# Reshaping a minibinder against TonB

The target is the protein TonB: MLIYIHGIGVFMKKGFIGTIFLCGMLLGCSSSAKNPQPKLLYSPNPAYPYYALANRIEGGVAVRYNVGVDGKISKLWILKSEPQHLFDSAVIAAMAQWRYEANKPTQGLTKTIYFKLQAPSD

The starting minibinder is: SEEEERAELRELALPIIIAIRKGEKYGQKEYKKYVPKAREEFLKYFSESLFRNALLLLIQKNEEAKDSGKDDLEKMLEEVEKEVLQ

A model of the two together, with the target as the first chain:
């Protein structure tokens, strides 16, 4: 049964599952404030620092960053780094190679990059 | 002064790009070998935050120079000093 969702007129009427599929592309646009507009086109992973790998040290780095008009990261801040400083340069070197969609400069993006020695239990 | 700060940043960015290129020449795993010395000198005058952004930008511009086959180190350093202080 096609259920006409006369709802509040918010995003997606609930009865339009097929329409949700088509509107999925539009929802991406509608939710731009929650999801940054530039697409991430190339994002190599950081190399695991040898010292950390040899000593089985895991951790993570939380970063805030801006994307410039050229689609490159224009500025970054390290919000948290565990262990302190250990993974920072690997993250910076990787993010220096990241490429976003051009002509959509965006400020205040965040990401946490984790360094794990084994994937979680399969 | 602002002009003195720019000159100092430019002088300290040079060892960073040299360290990047030495690390690439002898293996990217060698970043920890060459970058820490450049970082140590940089931090005598500037913050860690400025160092991180200088490193970011210099890696990016070094890749651009390799891709274009055009290497103008003076312009590279000038651009980094301008962008980092923004």
């Amino acid at each position: 049964m096609l259920i006409y969702i006369h709802g509040i007129g918010v995003f997606m009427k609930k009865g339009f599952i097929g329409t949700i599929f088509l509107c999925g592309m539009l929802l991406g646009c509608s939710s731009s404030a929650k999801n940054p507009q530039p697409k991430l086109l190339y994002s190599p992973n950081p190399a695991y620092p040898y010292y950390a790998l040899a000593n089985r040290i895991e951790g993570g780095v939380a970063v805030r960053y801006n994307v410039g008009v050229d689609g490159k990261i224009s500025k970054l801040w390290i919000l948290k780094s565990e262990p302190q400083h250990l993974f920072d340069s690997a993250v910076i070197a990787a993010m220096a190679q990241w490429r976003y969609e051009a002509n959509k400069p965006t400020q205040g993006l965040t990401k946490t990059i984790y360094f794990k020695l084994q994937a979680p239990s399969d | 002064s602002e002009e003195e700060e720019r000159a100092e940043l430019r002088e300290l960015a040079l060892p960073i790009i040299i360290a990047i290129r030495k690390g690439e020449k002898y293996g990217q795993k060698e970043y920890k070998k060459y970058v820490p010395k450049a970082r140590e000198e940089f931090l005598k005058y500037f913050s860690e935050s400025l160092f991180r952004n200088a490193l970011l930008l210099l890696i990016q511009k070094n890749e651009e120079a390799k891709d274009s086959g055009k290497d103008d180190l003076e312009k590279m350093l000038e651009e980094v000093e301008k962008e980092v202080l923004q």

Every structure and binding effect described here is a computational prediction, not a measurement.

## Trial 1: Y31->L and E48->K

We begin with two swaps in the starting design, our first baseline. Y31, on the binder's helix 2, grazes target A93, and E48, on helix 3, grazes target H85.

The result is a large predicted loss, so we keep the baseline. The variant has no reliable placement on TonB. Such light contacts hardly explain that, and we cannot tell which swap is responsible.

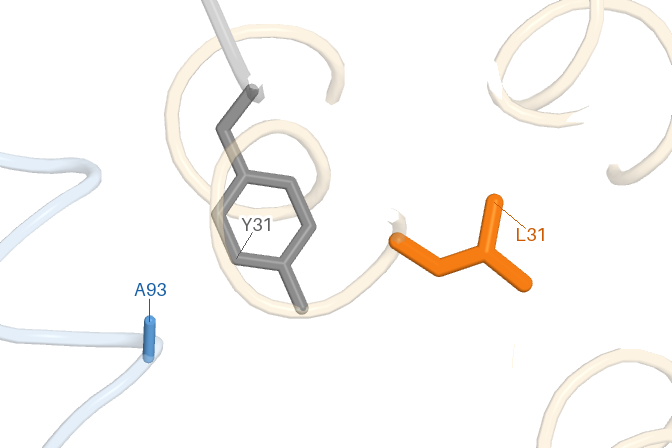
Y31->L near target A93, with the variant laid onto the earlier pose, the old side chain in gray, the new one in orange and the target in blue. These views use one predicted model apiece and draw its polar contacts as dashes; the discussion ignores those that don't recur across predictions.

## Trial 2: R52->N and I59->H

Both swaps sit on helix 3. Binder R52 rests against target I78 and I92 and forms a salt bridge with D88, while binder I59 covers target A93 and A96.

Together they bring a large predicted gain and become the baseline. N52 keeps only I92, and H59 covers the same alanines. Elsewhere, binder R39 now leans on and hydrogen-bonds to target H85, and binder L55 reaches target S89. Perhaps the helices settle better against TonB, outweighing the lost salt bridge, but neither swap can take the credit alone.

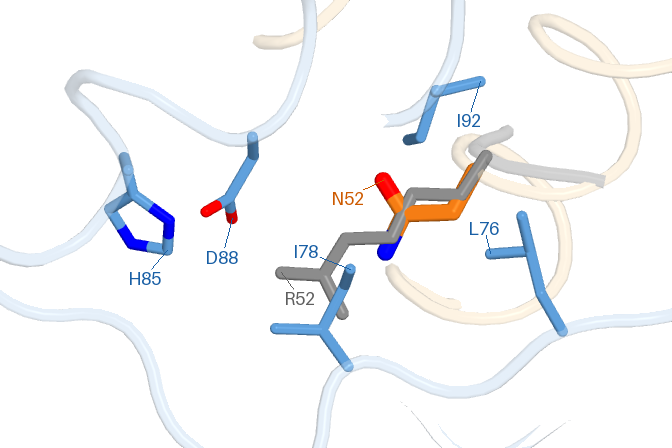
R52->N among target L76, I78, H85, D88 and I92.

## Trial 3: N53->K

Next door on helix 3, binder N53 hydrogen-bonds to the backbone of L76, in a target strand.

With lysine we get a large predicted loss, and N53 stays. K53 finds no lasting partner, although binder L56 picks up target K75. The short amide of asparagine probably fits that backbone as a long, flexible lysine cannot, and a positive charge may be unwelcome so near K75.

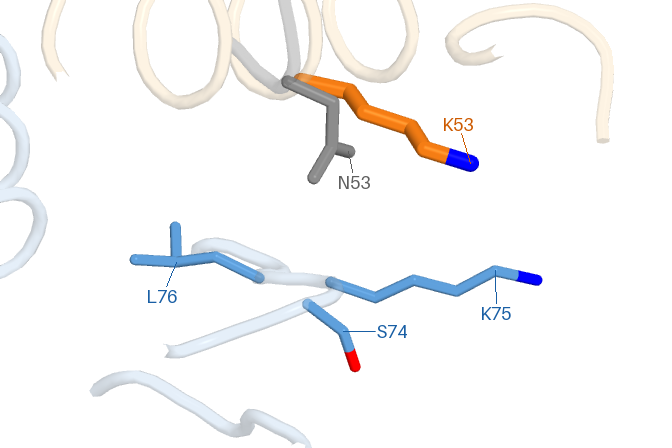
N53->K beside target S74, K75 and L76.

## Trial 4: E64->D and D67->K

Now move along helix 3. Binder E64 forms a salt bridge with target K72, while D67 has no regular contact with TonB.

The predicted gain is large, and we carry both swaps forward. D64 keeps the bridge, and K67 lands near target R99, a like charge, so the local contacts offer little explanation. Binder K32 also gains a hydrogen bond to target S89, and binder Q60 meets target K72, which may reflect a better overall fit.

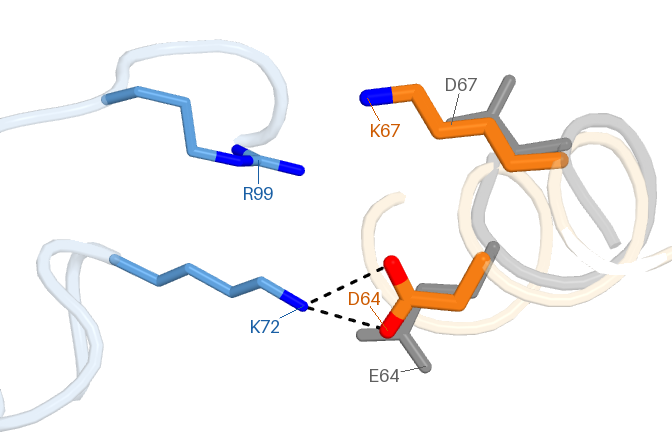
E64->D and D67->K with target K72 and R99.

## Trial 5: E48->I

In this baseline, binder E48 hydrogen-bonds to target H85 but sits close to the negative charge of target D88.

Isoleucine leaves predicted binding essentially unchanged, so we keep E48. I48 makes no sustained contact, and the hydrogen bond from binder R39 to H85 goes too. Relief from repulsion may roughly pay for the lost bonds.

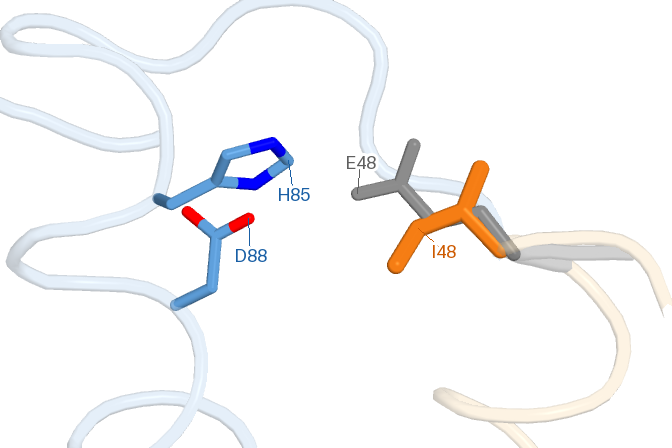
E48->I near target H85 and D88.

## Trial 6: H59->D

Recall that H59, on the binder's helix 3, lies over A93 and A96 of a target helix. What does aspartate do here?

It causes a large predicted loss, and H59 remains. The binder shifts, leaving D59 only brushing target I92, A93 and A96, while binder Y31 and K32 let go of target S89. Both isoleucine and histidine can cover this nonpolar patch. Aspartate is probably too short, and its charge too costly to pull away from water.

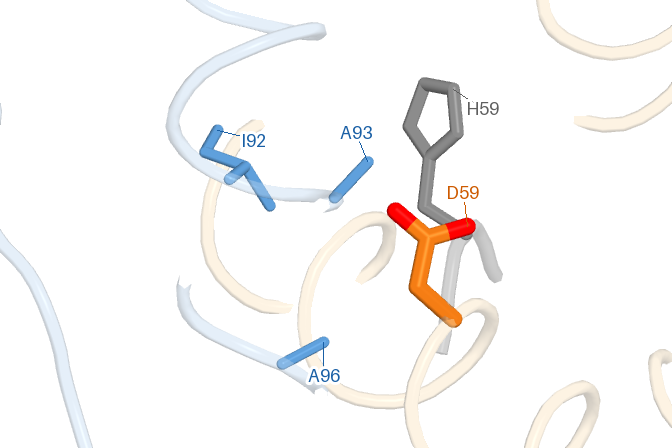
H59->D at target I92, A93 and A96, with the old binder laid onto the new pose.

## Trial 7: V35->L and E48->H

Binder V35, on helix 2, just skims target S89. E48 again has its hydrogen bond to target H85, with D88 nearby.

The prediction comes out about level, and the baseline stands. L35 still only skims S89, H48 rests against H85, and binder Y31 and K32 lose their contacts with S89. The larger leucine seems to add no useful surface, while histidine may simply exchange one way of meeting H85 for another.

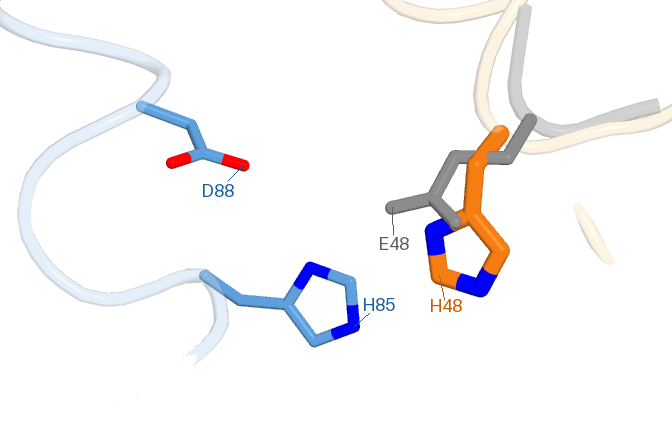
E48->H beside target H85 and D88.

## Trial 8: L57->T and Q60->Y

Back on helix 3, binder L57 lightly touches target S74. Q60 lies against target K72 and A96 and hydrogen-bonds to the backbone of I73.

This pair takes a large predicted loss, and we keep neither swap. T57 loses touch with TonB, while Y60 retains the glutamine's contacts and adds packing against I73. Binder Q28 reaches target A47, but binder D64 loses its bridge to K72, and binder K32 its bond to target S89. The bulky ring may disturb the fit, though the threonine could also be responsible.

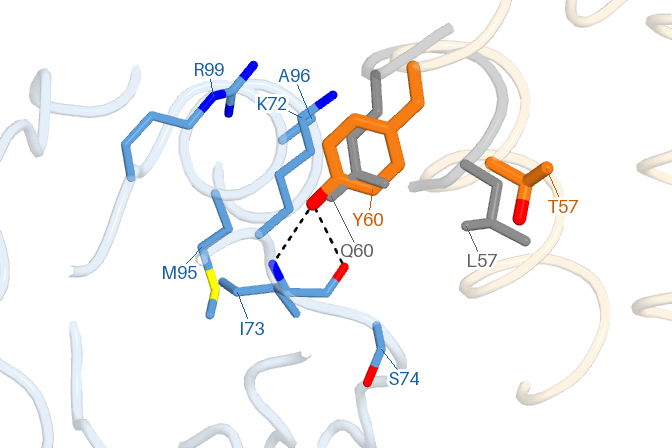
Q60->Y and L57->T with target K72, I73, S74, M95, A96 and R99.

## Trial 9: K32->D

Let's cross to helix 2 and reverse a charge. Binder K32 sits against target P49 and hydrogen-bonds to S89.

Here we see a predicted gain, and D32 joins the baseline. It keeps P49 and hydrogen-bonds to the backbone of target Y50. Binder Q28 gains target A47, while binder Y31 gives up S89. A carboxylate can accept a hydrogen bond from a backbone NH, which lysine's side chain cannot, so it plausibly anchors helix 2 to this target loop.

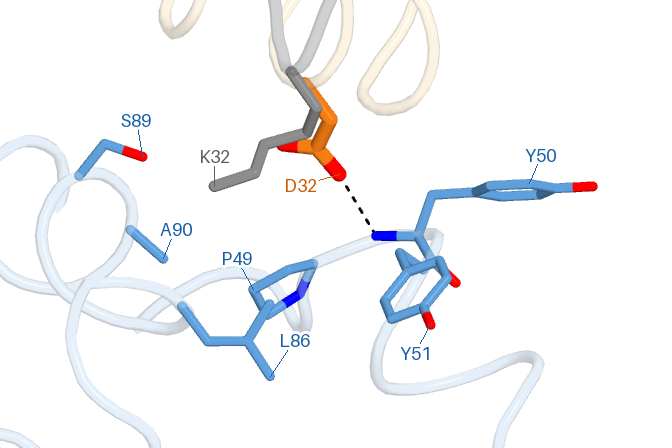
K32->D among target P49, Y50, Y51 and S89.

## Trial 10: S49->N

Binder S49, on helix 3, makes only glancing contact with target W77.

Asparagine makes no appreciable predicted difference, so serine stays. N49 does form a hydrogen bond to the backbone of target L76. Binder N53 already bonds to that residue's backbone, and another bond may barely repay the cost of displacing water.

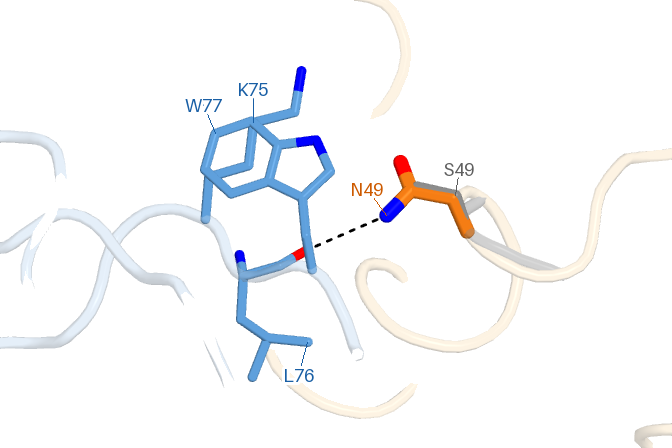
S49->N near target K75, L76 and W77, with the old binder laid onto the new pose.

## Trial 11: N53->R and L56->R

Now we put two arginines into helix 3. Binder N53 touches target K75 and bonds to the L76 backbone, while L56 nestles among target I73, L76 and A96.

A large predicted loss follows, and the baseline holds. No dependable bound arrangement emerges, so we have no new contacts to read. Either swap could be enough: position 53 has already fared poorly with a long positive side chain, and R56 would bring charge into a nonpolar patch.

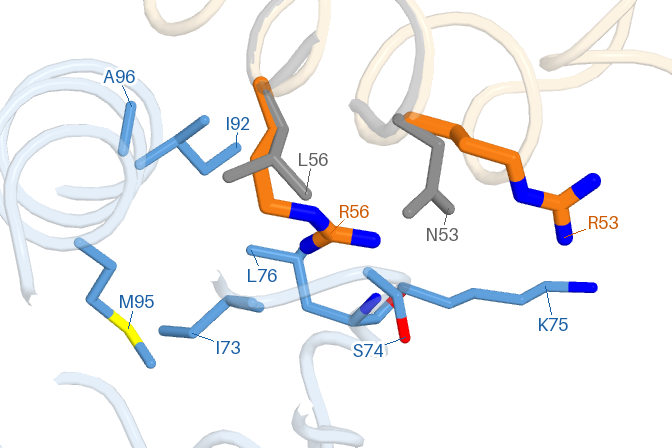
L56->R and N53->R near target I73, K75, L76 and A96, with the variant laid onto the earlier pose.

## Trial 12: D32->A and Q60->D

Both of these binder residues bond to target backbone, D32 at Y50 and Q60 at I73. D32 also touches target P49, and Q60 touches target K72 and A96.

The pair produces a large predicted loss and is set aside. The binder's position on TonB becomes uncertain. Alanine cannot make the side-chain bond to Y50, and aspartate may be too short and charged for position 60, but we cannot separate the effects.

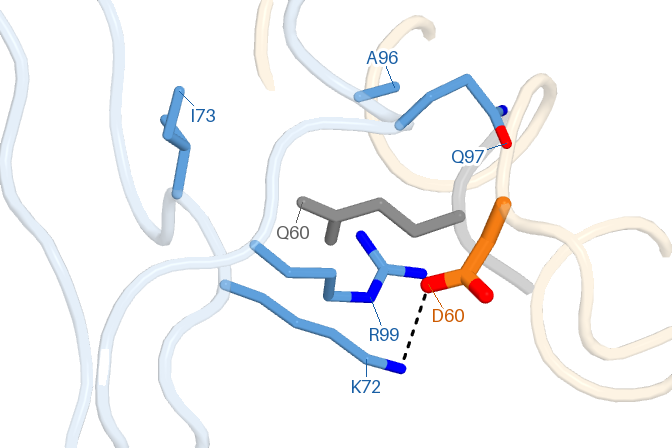
Q60->D with target K72, I73, A96, Q97 and R99.

## Trial 13: E48->L and D64->E

On helix 3, we replace E48, which bonds to target H85 near D88, and lengthen D64, which pairs with target K72.

Predicted binding hardly moves, and neither swap is kept. L48 only brushes H85, and E64 keeps the salt bridge. Binder R39 loses H85, and binder Q60 loses K72. Either acid seems to serve at 64, which hints that D67->K matters more in trial 4, though it is never tested alone.

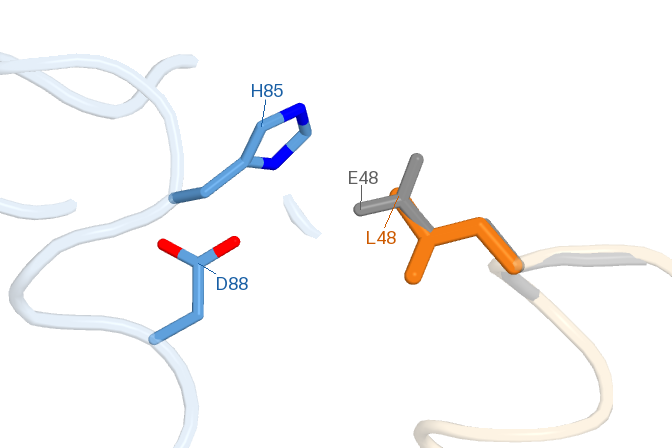
E48->L near target H85 and D88.

## Trial 14: L56->W

Binder L56 sits where target strand residues I73 and L76 meet helix residue A96. Suppose we make it larger but keep it hydrophobic.

The predicted loss is large, so leucine stays. W56 keeps those partners and adds target I92 and M95, and binder D32 gains packing against target Y50. But binder N53 loses both target K75 and its bond to L76, and binder Q60 loses target K72. The ring probably props the helix away from the strand, gaining contacts at its neighbors' expense.

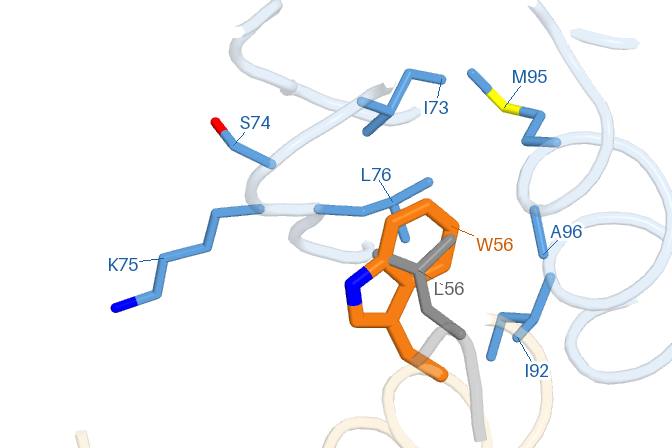
L56->W among target I73, K75, L76, I92, M95 and A96.

## Trial 15: N52->D and D64->H

Here helix 3 gains a negative charge at one position and drops one at another. Binder N52 rests on target I92, and D64 bridges to target K72.

The predicted outcome is roughly even, leaving the baseline in place. D52 still rests on I92, while H64 has no stable partner. Binder E48 disengages from target H85 and D88, and binder Q60 from K72. Unless the swaps offset each other, that salt bridge appears dispensable.

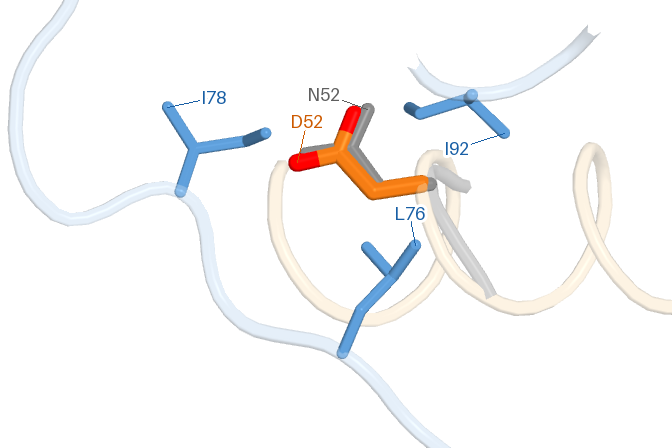
N52->D with target L76, I78 and I92.

## Trial 16: Q60->M

This time we change binder Q60 alone. It touches target K72 and A96 and bonds to the I73 backbone.

Methionine gives neither a clear predicted gain nor a loss, and we keep glutamine. M60 lacks the hydrogen bond but lies against I73 and A96, and binder L56 reaches target I92. Nonpolar packing from a flexible side chain of similar length apparently makes up for the bond.

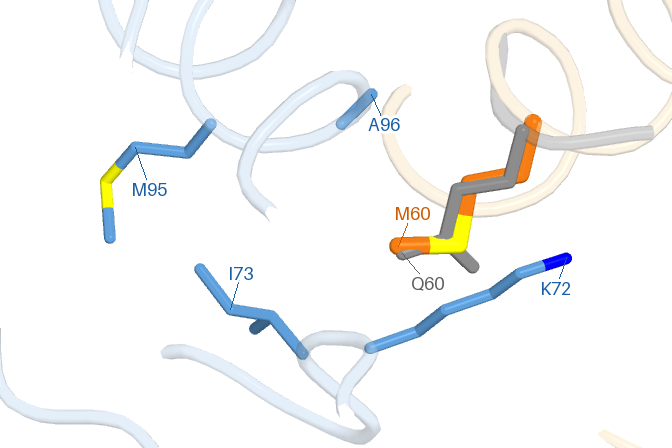
Q60->M beside target K72, I73, M95 and A96.

## Trial 17: K29->R and D32->E

These helix 2 swaps both preserve charge. Binder K29 lies against target Y50, while D32 touches target P49 and bonds to the Y50 backbone.

The prediction is about the same, so the baseline stays. R29 and E32 keep those contacts, and E32 adds packing against Y50. Binder Q28 trades target A47 for a bond to the Y48 backbone, and binder Y31 bonds to the backbone of target S89. The carboxylate at 32 seems to matter more than its exact reach.

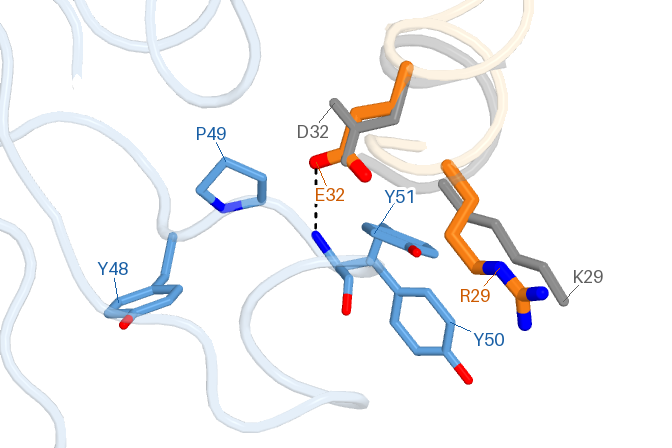
D32->E and K29->R along target Y48, P49, Y50 and Y51.

## The design with K32->D, R52->N, I59->H, E64->D and D67->K

Our best design carries the swaps from trials 2, 4 and 9. It shows a large predicted gain over the start, with a confidently modelled interface.

Its sequence is: SEEEERAELRELALPIIIAIRKGEKYGQKEYDKYVPKAREEFLKYFSESLFNNALLLLHQKNEDAKKSGKDDLEKMLEEVEKEVLQ

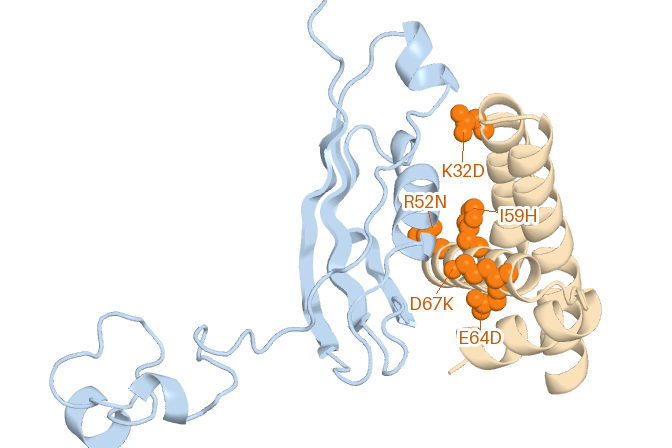
The whole final complex, with TonB in pale blue, the binder in pale orange and the side chains that differ from the start as orange spheres.

So what does TonB want from a binder? On helix 3, the predictions favor asparagine at 53 to bond with the target L76 backbone, and a medium-sized hydrophobic residue, leucine, at 56. Binder L55 and H59 cover the target helix from S89 to A96, alongside a short polar residue at 52, although N52 and H59 earn their place only as a pair. At 60, glutamine or methionine reaches target I73 and A96.

On helix 2, they favor an acid at 32 for the target Y50 backbone, with lysine or arginine at 29 lying against that tyrosine. Binder positions 35, 49 and 64 look tolerant, as does 48 for the uncharged residues we try. K67 comes with a predicted gain that its contacts do not explain.

The predictions disfavor lysine at 53, tryptophan at 56 and aspartate at 59. Paired swaps also warn against arginines at 53 and 56, Y60 with T57, D60 with A32, and L31 with K48. Throughout, an added contact is worth judging by what it costs the neighboring residues.